# Side-chain swaps in a minibinder against a Nannocystis monooxygenase

Target, an antibiotic biosynthesis monooxygenase from Nannocystis (possibly one domain of it): MADLDASRGRLHAVARAIRRSGASEPLAGQVSGRATLIRVMYWWQVKPGREEAFAAAWGEITRWMRAHAPGACGSLLVRSADDPHEFVGVARWTSRAAWEAYQASDPHAAELLAHTQVMRATSERSRPPAFFEEVSDLTLRGEGEQADGD

Starting binder, a 65-residue minibinder: MTKEEKRKEYRKIAVAGLVRDFNLGLEDDGFDEFLEAEKNGDDETMERIAKKYQEEHEEWLKERQ

The site is largely helical. The binder's first helix lies against target Gln103, Leu113, Thr116, Gln117 and Arg120, its second touches Leu113 and Gln117, and its third meets Glu100 and Ala104. Every structure and effect here is predicted, and none rests on a binding measurement. Each round applies swaps to the parent, the best design so far.

## Round 1: p.Arg20Glu and p.Arg64Asn

With p.Arg20Glu and p.Arg64Asn in place, the binder is predicted to bind much worse. In the first helix, binder Arg20 forms a salt bridge with target Asp106 and hydrogen bonds to the backbone of Gln103 and Ser105, whereas Glu20 only grazes Gln103. Near the binder's tail, Asn64 trades a salt bridge with target Glu100 for a hydrogen bond to Arg19. Removing positive charge beside acidic residues may hurt, but neither swap can be singled out.

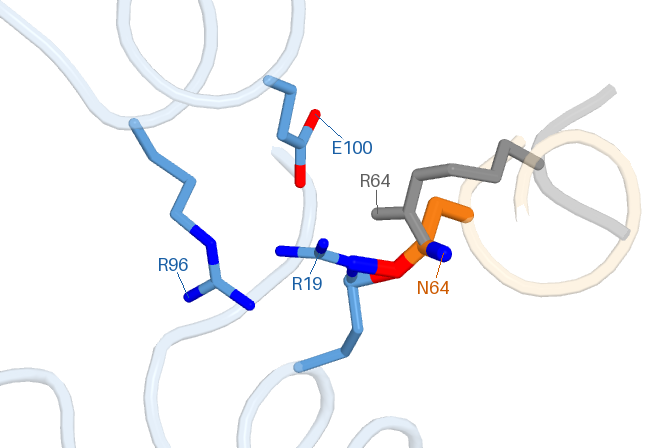
The p.Arg64Asn swap near target Arg19, Arg96 and Glu100, with the old side chain gray, the new one orange and target residues blue. Here and below, any dashes link polar atoms that lie close in one sampled model; a bond that most other predictions lack is treated as absent in the text.

## Round 2: p.Asn23Trp

The predicted outcome for p.Asn23Trp, relative to the parent, is roughly a wash. Binder Asn23, in the first helix, hydrogen bonds to target Gln103. The larger tryptophan instead reaches a hydrophobic patch of target Tyr42, Trp44, Ile61 and Met119, while binder Leu18 loses target Gln117. Gains and losses may cancel, and the parent stays.

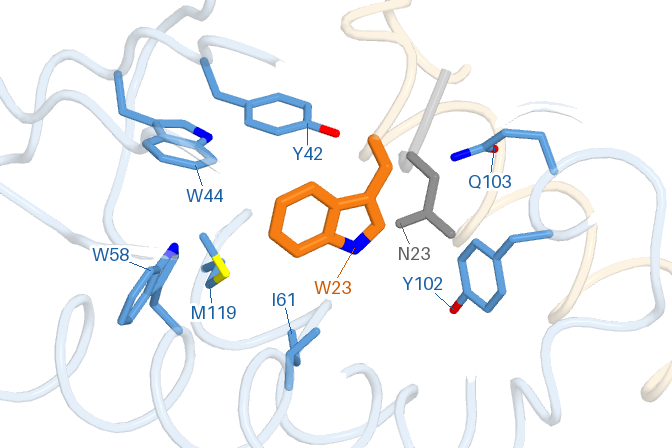
The p.Asn23Trp swap with target Tyr42, Trp44, Ile61, Gln103 and Met119.

## Round 3: p.Phe31His

The p.Phe31His variant is predicted to underperform the parent badly. Binder Phe31, in the second helix, rests on target Leu113 and Gln117. With the more polar histidine, the complex cannot be placed reliably, so a need for a nonpolar ring is only an inference.

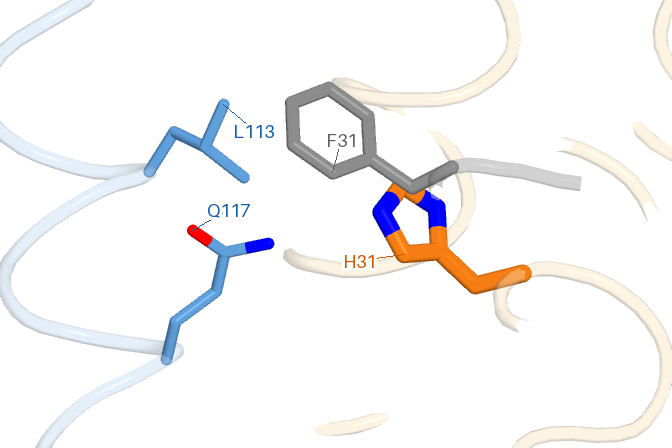
The p.Phe31His swap beside target Leu113 and Gln117.

## Round 4: p.Trp60Tyr and p.Arg64Pro

Binding is modelled for p.Trp60Tyr with p.Arg64Pro, which neither helps nor hurts appreciably. In the third helix, binder Trp60 covers target Leu11, Glu100, Gln103 and Ala104, while Tyr60 sits on Ala15 and Arg19. Binder Pro64 gives up the salt bridge to target Glu100. New first-helix contacts with target Asp106 and His108 may compensate. Neither swap is kept.

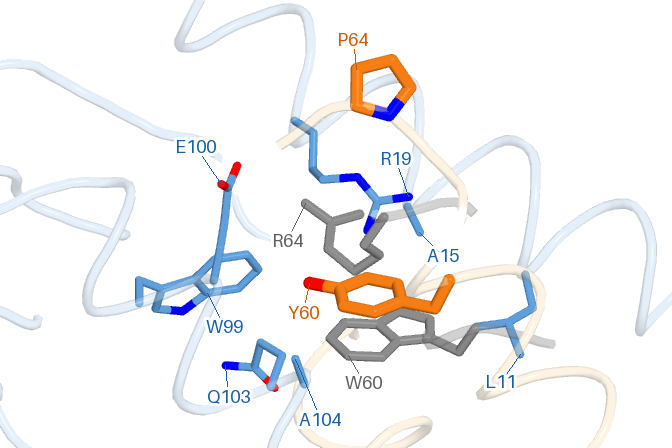
The p.Trp60Tyr and p.Arg64Pro swaps with target Ala15, Arg19, Glu100, Gln103 and Ala104.

## Round 5: p.Arg20His and p.Leu24Val

If p.Arg20His and p.Leu24Val are applied, binding is expected to stay about flat. Binder His20 leans on target Gln103 without arginine's polar bonds, and the shorter Val24 keeps leucine's contacts with target Trp99 and Gln103. The binder shifts, and its Leu26 leaves target Leu11. The salt bridge at position 20 looks dispensable here, and the parent stands.

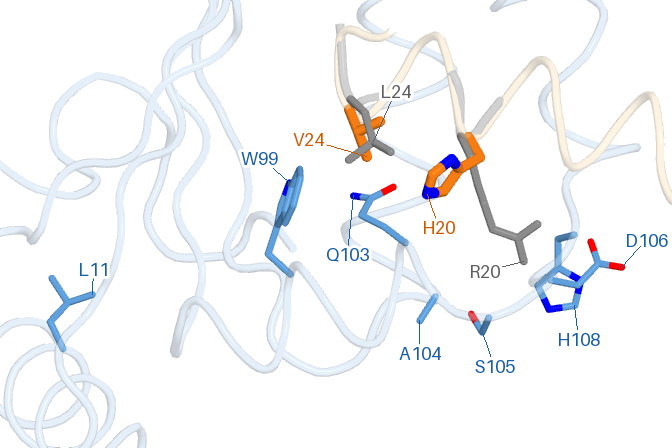
The p.Arg20His and p.Leu24Val swaps near target Trp99, Gln103 and Asp106.

## Round 6: p.Asp28Asn and p.Arg64Phe

The change to p.Asp28Asn and p.Arg64Phe seems to hurt predicted binding. In the binder's first loop, Asn28 turns a glancing contact with target Arg120 into a backbone hydrogen bond. Binder Phe64 lies against target Ala15, Ile18 and Glu100, with no salt bridge, though round 4 tolerates that loss. Binder Arg20 also nears the like-charged target Arg10, while binder Asp21 pairs with it. These mixed contacts leave the cause unclear.

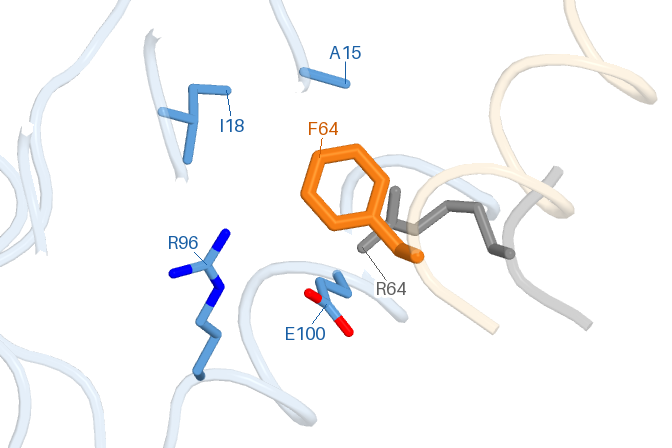
The p.Arg64Phe swap with target Ala15, Ile18, Arg96 and Glu100.

## Round 7: p.Leu24Met and p.Phe31Val

Carrying p.Leu24Met and p.Phe31Val, the binder is expected to bind far worse. Binder Met24 keeps target Gln103 but loses Trp99. Binder Val31 leaves target Leu113 and Gln117 and merely brushes Arg120. Round 3 makes the missing phenyl ring a suspect, though methionine may contribute.

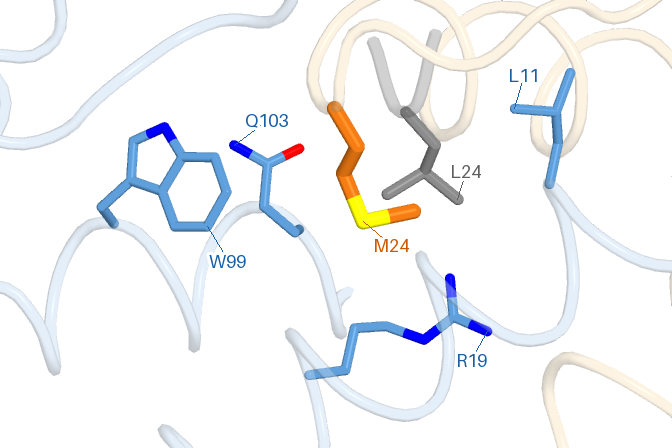
The p.Leu24Met swap near target Trp99 and Gln103.

## Round 8: p.Val19Ala

For p.Val19Ala, the computed outcome against the parent is a large loss. Binder Val19, in the first helix, sits against target His108, whereas alanine hardly reaches Thr116. The binder moves, its Leu18 losing target Gln117 and its Leu26 losing target Leu11. The branched side chain probably helps seat the helix.

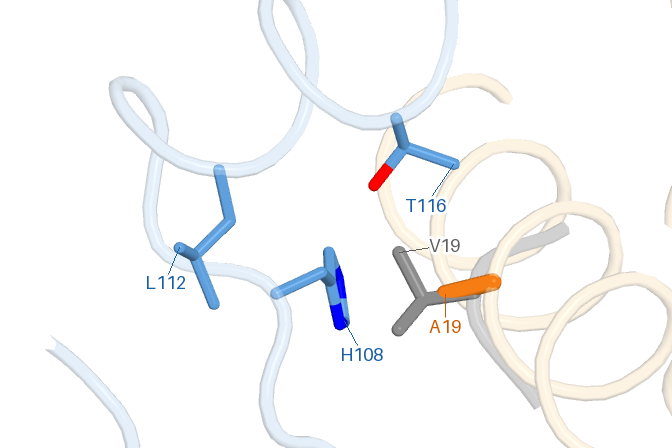
The p.Val19Ala swap with target His108, Leu112 and Thr116.

## Round 9: p.Arg11Lys and p.Arg20Lys

The pair p.Arg11Lys and p.Arg20Lys is predicted to roughly match the parent. Both first-helix swaps retain positive charge. Binder Lys11 drops a faint contact with target Leu113, and binder Lys20 only skims target Gln103. Again, arginine's polar bonds at position 20 appear optional. The parent is unchanged.

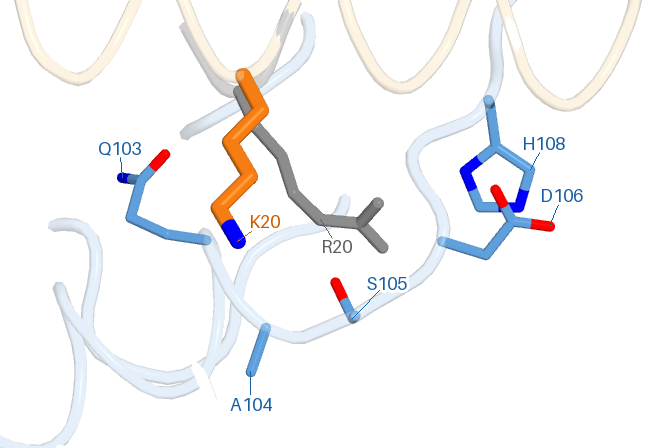
The p.Arg20Lys swap near target Gln103, Ser105 and Asp106.

## Round 10: p.Arg20Tyr

Modelling p.Arg20Tyr shows it hurting binding severely. Binder Tyr20 abandons target Gln103, Ser105 and Asp106 for Leu11. Histidine and lysine also lose the salt bridge without evident cost, so that alone is a poor explanation. The bulky phenol ring may simply fit badly beside Gln103.

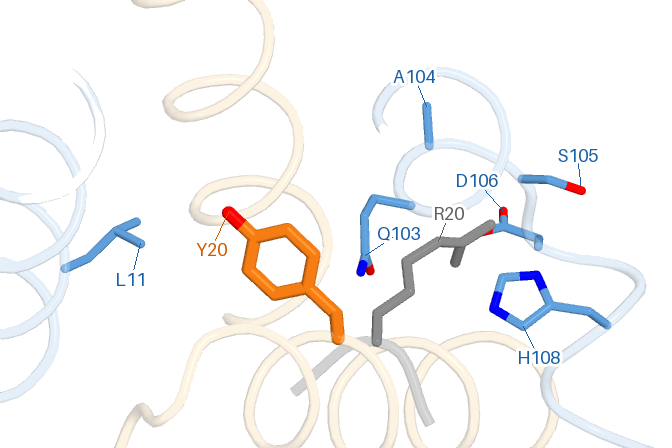
The p.Arg20Tyr swap with target Leu11, Gln103, Ser105 and Asp106.

## Round 11: p.Leu18Phe and p.Asn23Trp

If the binder takes p.Leu18Phe and p.Asn23Trp, binding is predicted to go up. In the first helix, binder Phe18 keeps leucine's contacts with target Gln117 and Arg120 and adds Leu113 and Thr116. Binder Trp23 leaves target Gln103 for Tyr42, Trp44, Ile61, Met65 and Met119. The binder resettles, its Leu26 losing target Leu11 and its Phe31 losing target Gln117.

Since tryptophan alone is neutral in round 2, the broad phenyl ring appears to make the difference, though it may depend on Trp23. Both swaps enter the new parent.

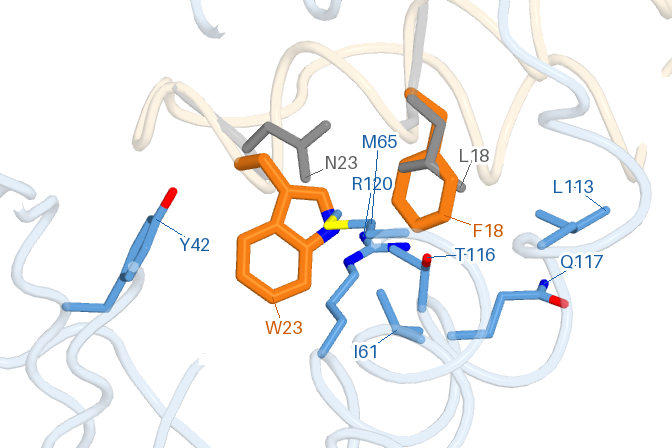
The p.Leu18Phe and p.Asn23Trp swaps with target Tyr42, Ile61, Met65, Leu113, Thr116, Gln117 and Arg120.

## Round 12: p.Val15Phe and p.Trp23His

The p.Val15Phe and p.Trp23His change seems to hurt modelled binding greatly. In the parent's first helix, Val15 touches target Ala109 and Leu113, and Trp23 occupies the hydrophobic patch. The variant has no dependable placement. Phenylalanine may crowd the helix, or histidine may underfill the patch, but both ideas are speculative.

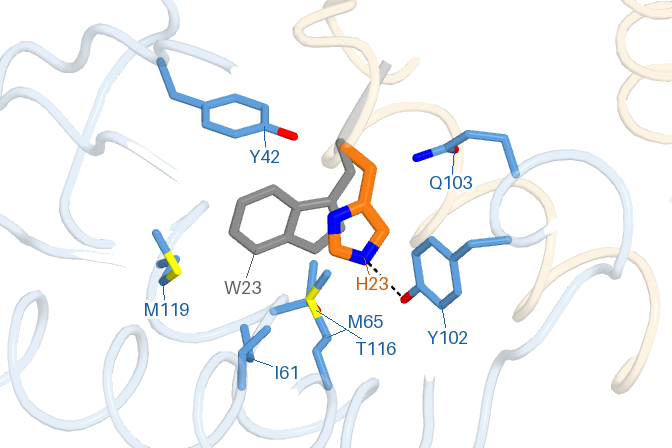
The p.Trp23His swap with target Tyr42, Ile61, Met65 and Met119.

## Round 13: p.Arg11Ala and p.Lys12Leu

With p.Arg11Ala and p.Lys12Leu, predicted binding is much weaker. In the parent, Arg11 grazes target Leu113 and Lys12 has no lasting partner. Binder Leu12 now rests on target Val14, which Ala11 brushes. Binder Val15 and Val19 lose target Ala109, and binder Asp32 loses its salt bridge to target Arg120. The more hydrophobic helix surface may encourage a poorer placement.

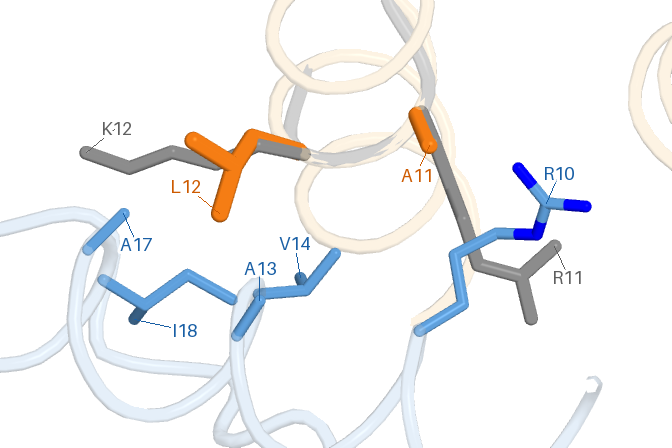
The p.Arg11Ala and p.Lys12Leu swaps near target Arg10, Val14 and Ile18, with the old binder laid onto the new pose.

## Round 14: p.Glu27Phe

The predicted outcome for p.Glu27Phe, compared with the parent, is a gain. Binder Glu27, in the first loop, makes no steady contact. Phenylalanine lies along target Arg120 and the stretch of Ser123, Glu124, Arg125 and Ser126. A flat ring can cover backbone and the nonpolar parts of long side chains, which may explain its fit on this polar surface. The binder shifts, its Leu24 losing target Trp99 and its Asp32 losing the bridge to target Arg120. The swap joins the parent.

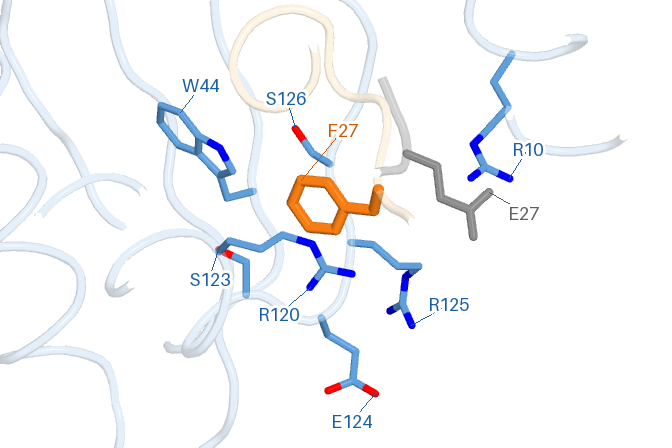
The p.Glu27Phe swap with target Arg120 and Ser123 through Ser126, with the old binder laid onto the new pose.

## Round 15: p.Phe31His and p.Leu35His

The set of p.Phe31His and p.Leu35His is predicted to fall far short of the parent. In the second helix, binder His31 still touches target Leu113 and hydrogen bonds to Gln117, while His35 loses leucine's slight contact with Gln117. New salt bridges, from binder Arg20 to target Asp106 and binder Asp29 to target Arg120, do not rescue it. Burying a polar ring may be costly, consistent with round 3, though His35 could share the blame.

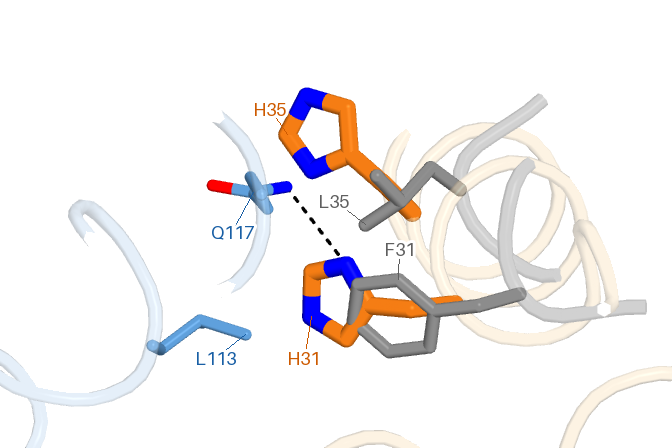
The p.Phe31His and p.Leu35His swaps beside target Leu113 and Gln117.

## Round 16: p.Phe18Tyr

Binding is computed for p.Phe18Tyr, which hurts it sharply. Binder Tyr18 meets the same target residues as phenylalanine: Leu113, Thr116, Gln117 and Arg120. Despite some new contacts elsewhere, binder Val19 loses target Thr116, and binder Phe27 loses target Arg120 and Ser123. The added hydroxyl may be hard to bury and may displace these neighbours.

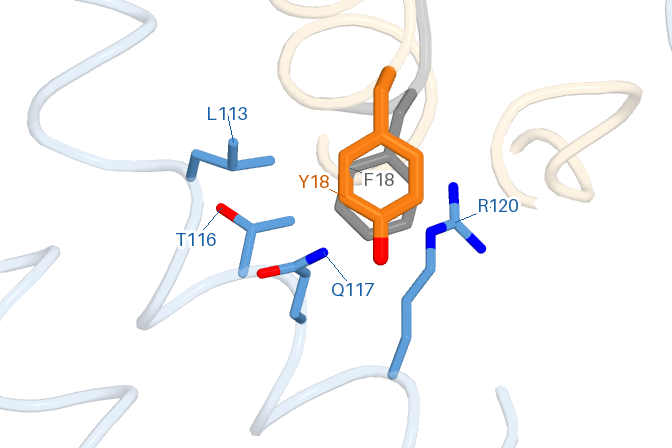
The p.Phe18Tyr swap with target Leu113, Thr116, Gln117 and Arg120.

## Round 17: p.Gly25Tyr and p.Phe27Tyr

If p.Gly25Tyr and p.Phe27Tyr are applied, binding is expected to go down steeply. In the binder's loop, Gly25 skims target Ser126 and Arg127, while Tyr25 only skims Arg125. Binder Tyr27 keeps target Arg120, Glu124 and Arg125 but loses Ser123 and Ser126. Either the lost flexibility of glycine or the hydroxyl at position 27 could be responsible.

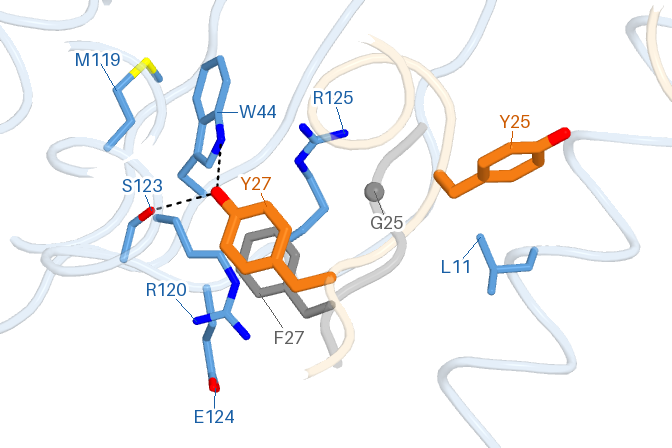
The p.Gly25Tyr and p.Phe27Tyr swaps near target Arg120, Ser123, Glu124 and Arg125.

## The design with p.Leu18Phe, p.Asn23Trp and p.Glu27Phe

The best design comes from round 14. It is predicted to bind far better than the starting binder, with a confidently modelled interface.

Final sequence: MTKEEKRKEYRKIAVAGFVRDFWLGLFDDGFDEFLEAEKNGDDETMERIAKKYQEEHEEWLKERQ

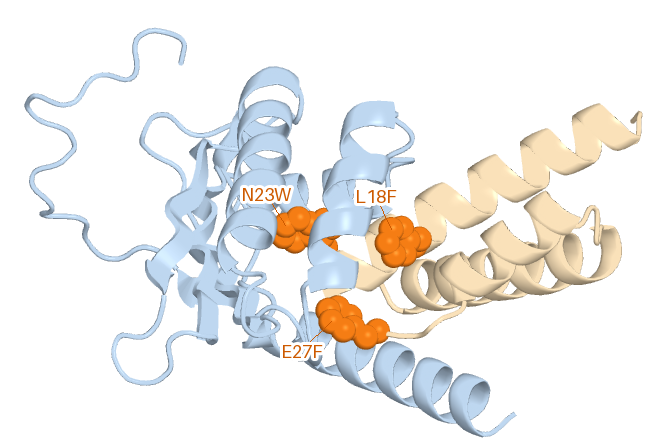
The whole final complex, with the target pale blue, the binder pale orange and the changed side chains as orange spheres.

## What the target wants

The predictions favor an aromatic, largely nonpolar binding face. Binder Phe18, Phe22 and Phe31 share the target helix from Leu113 to Arg120. Binder Trp23, helpful in company with Phe18 but neutral alone, reaches target Tyr42, Trp44, Ile61 and Met119. Binder Phe27 extends the interface along target Ser123 to Ser126, and valine at binder position 19 is preferred to alanine.

The predictions are more forgiving around target Glu100 to Asp106. Paired swaps tolerate histidine or lysine at binder position 20, valine at 24, tyrosine at 60 and proline at 64, so individual salt bridges there appear secondary.

The clearest swaps to avoid, by these predictions, are tyrosine at binder positions 18 or 20, alanine at 19 and histidine at 31. Replacing Gly25 or making positions 11 and 12 hydrophobic also looks risky, though that evidence comes only from combined swaps.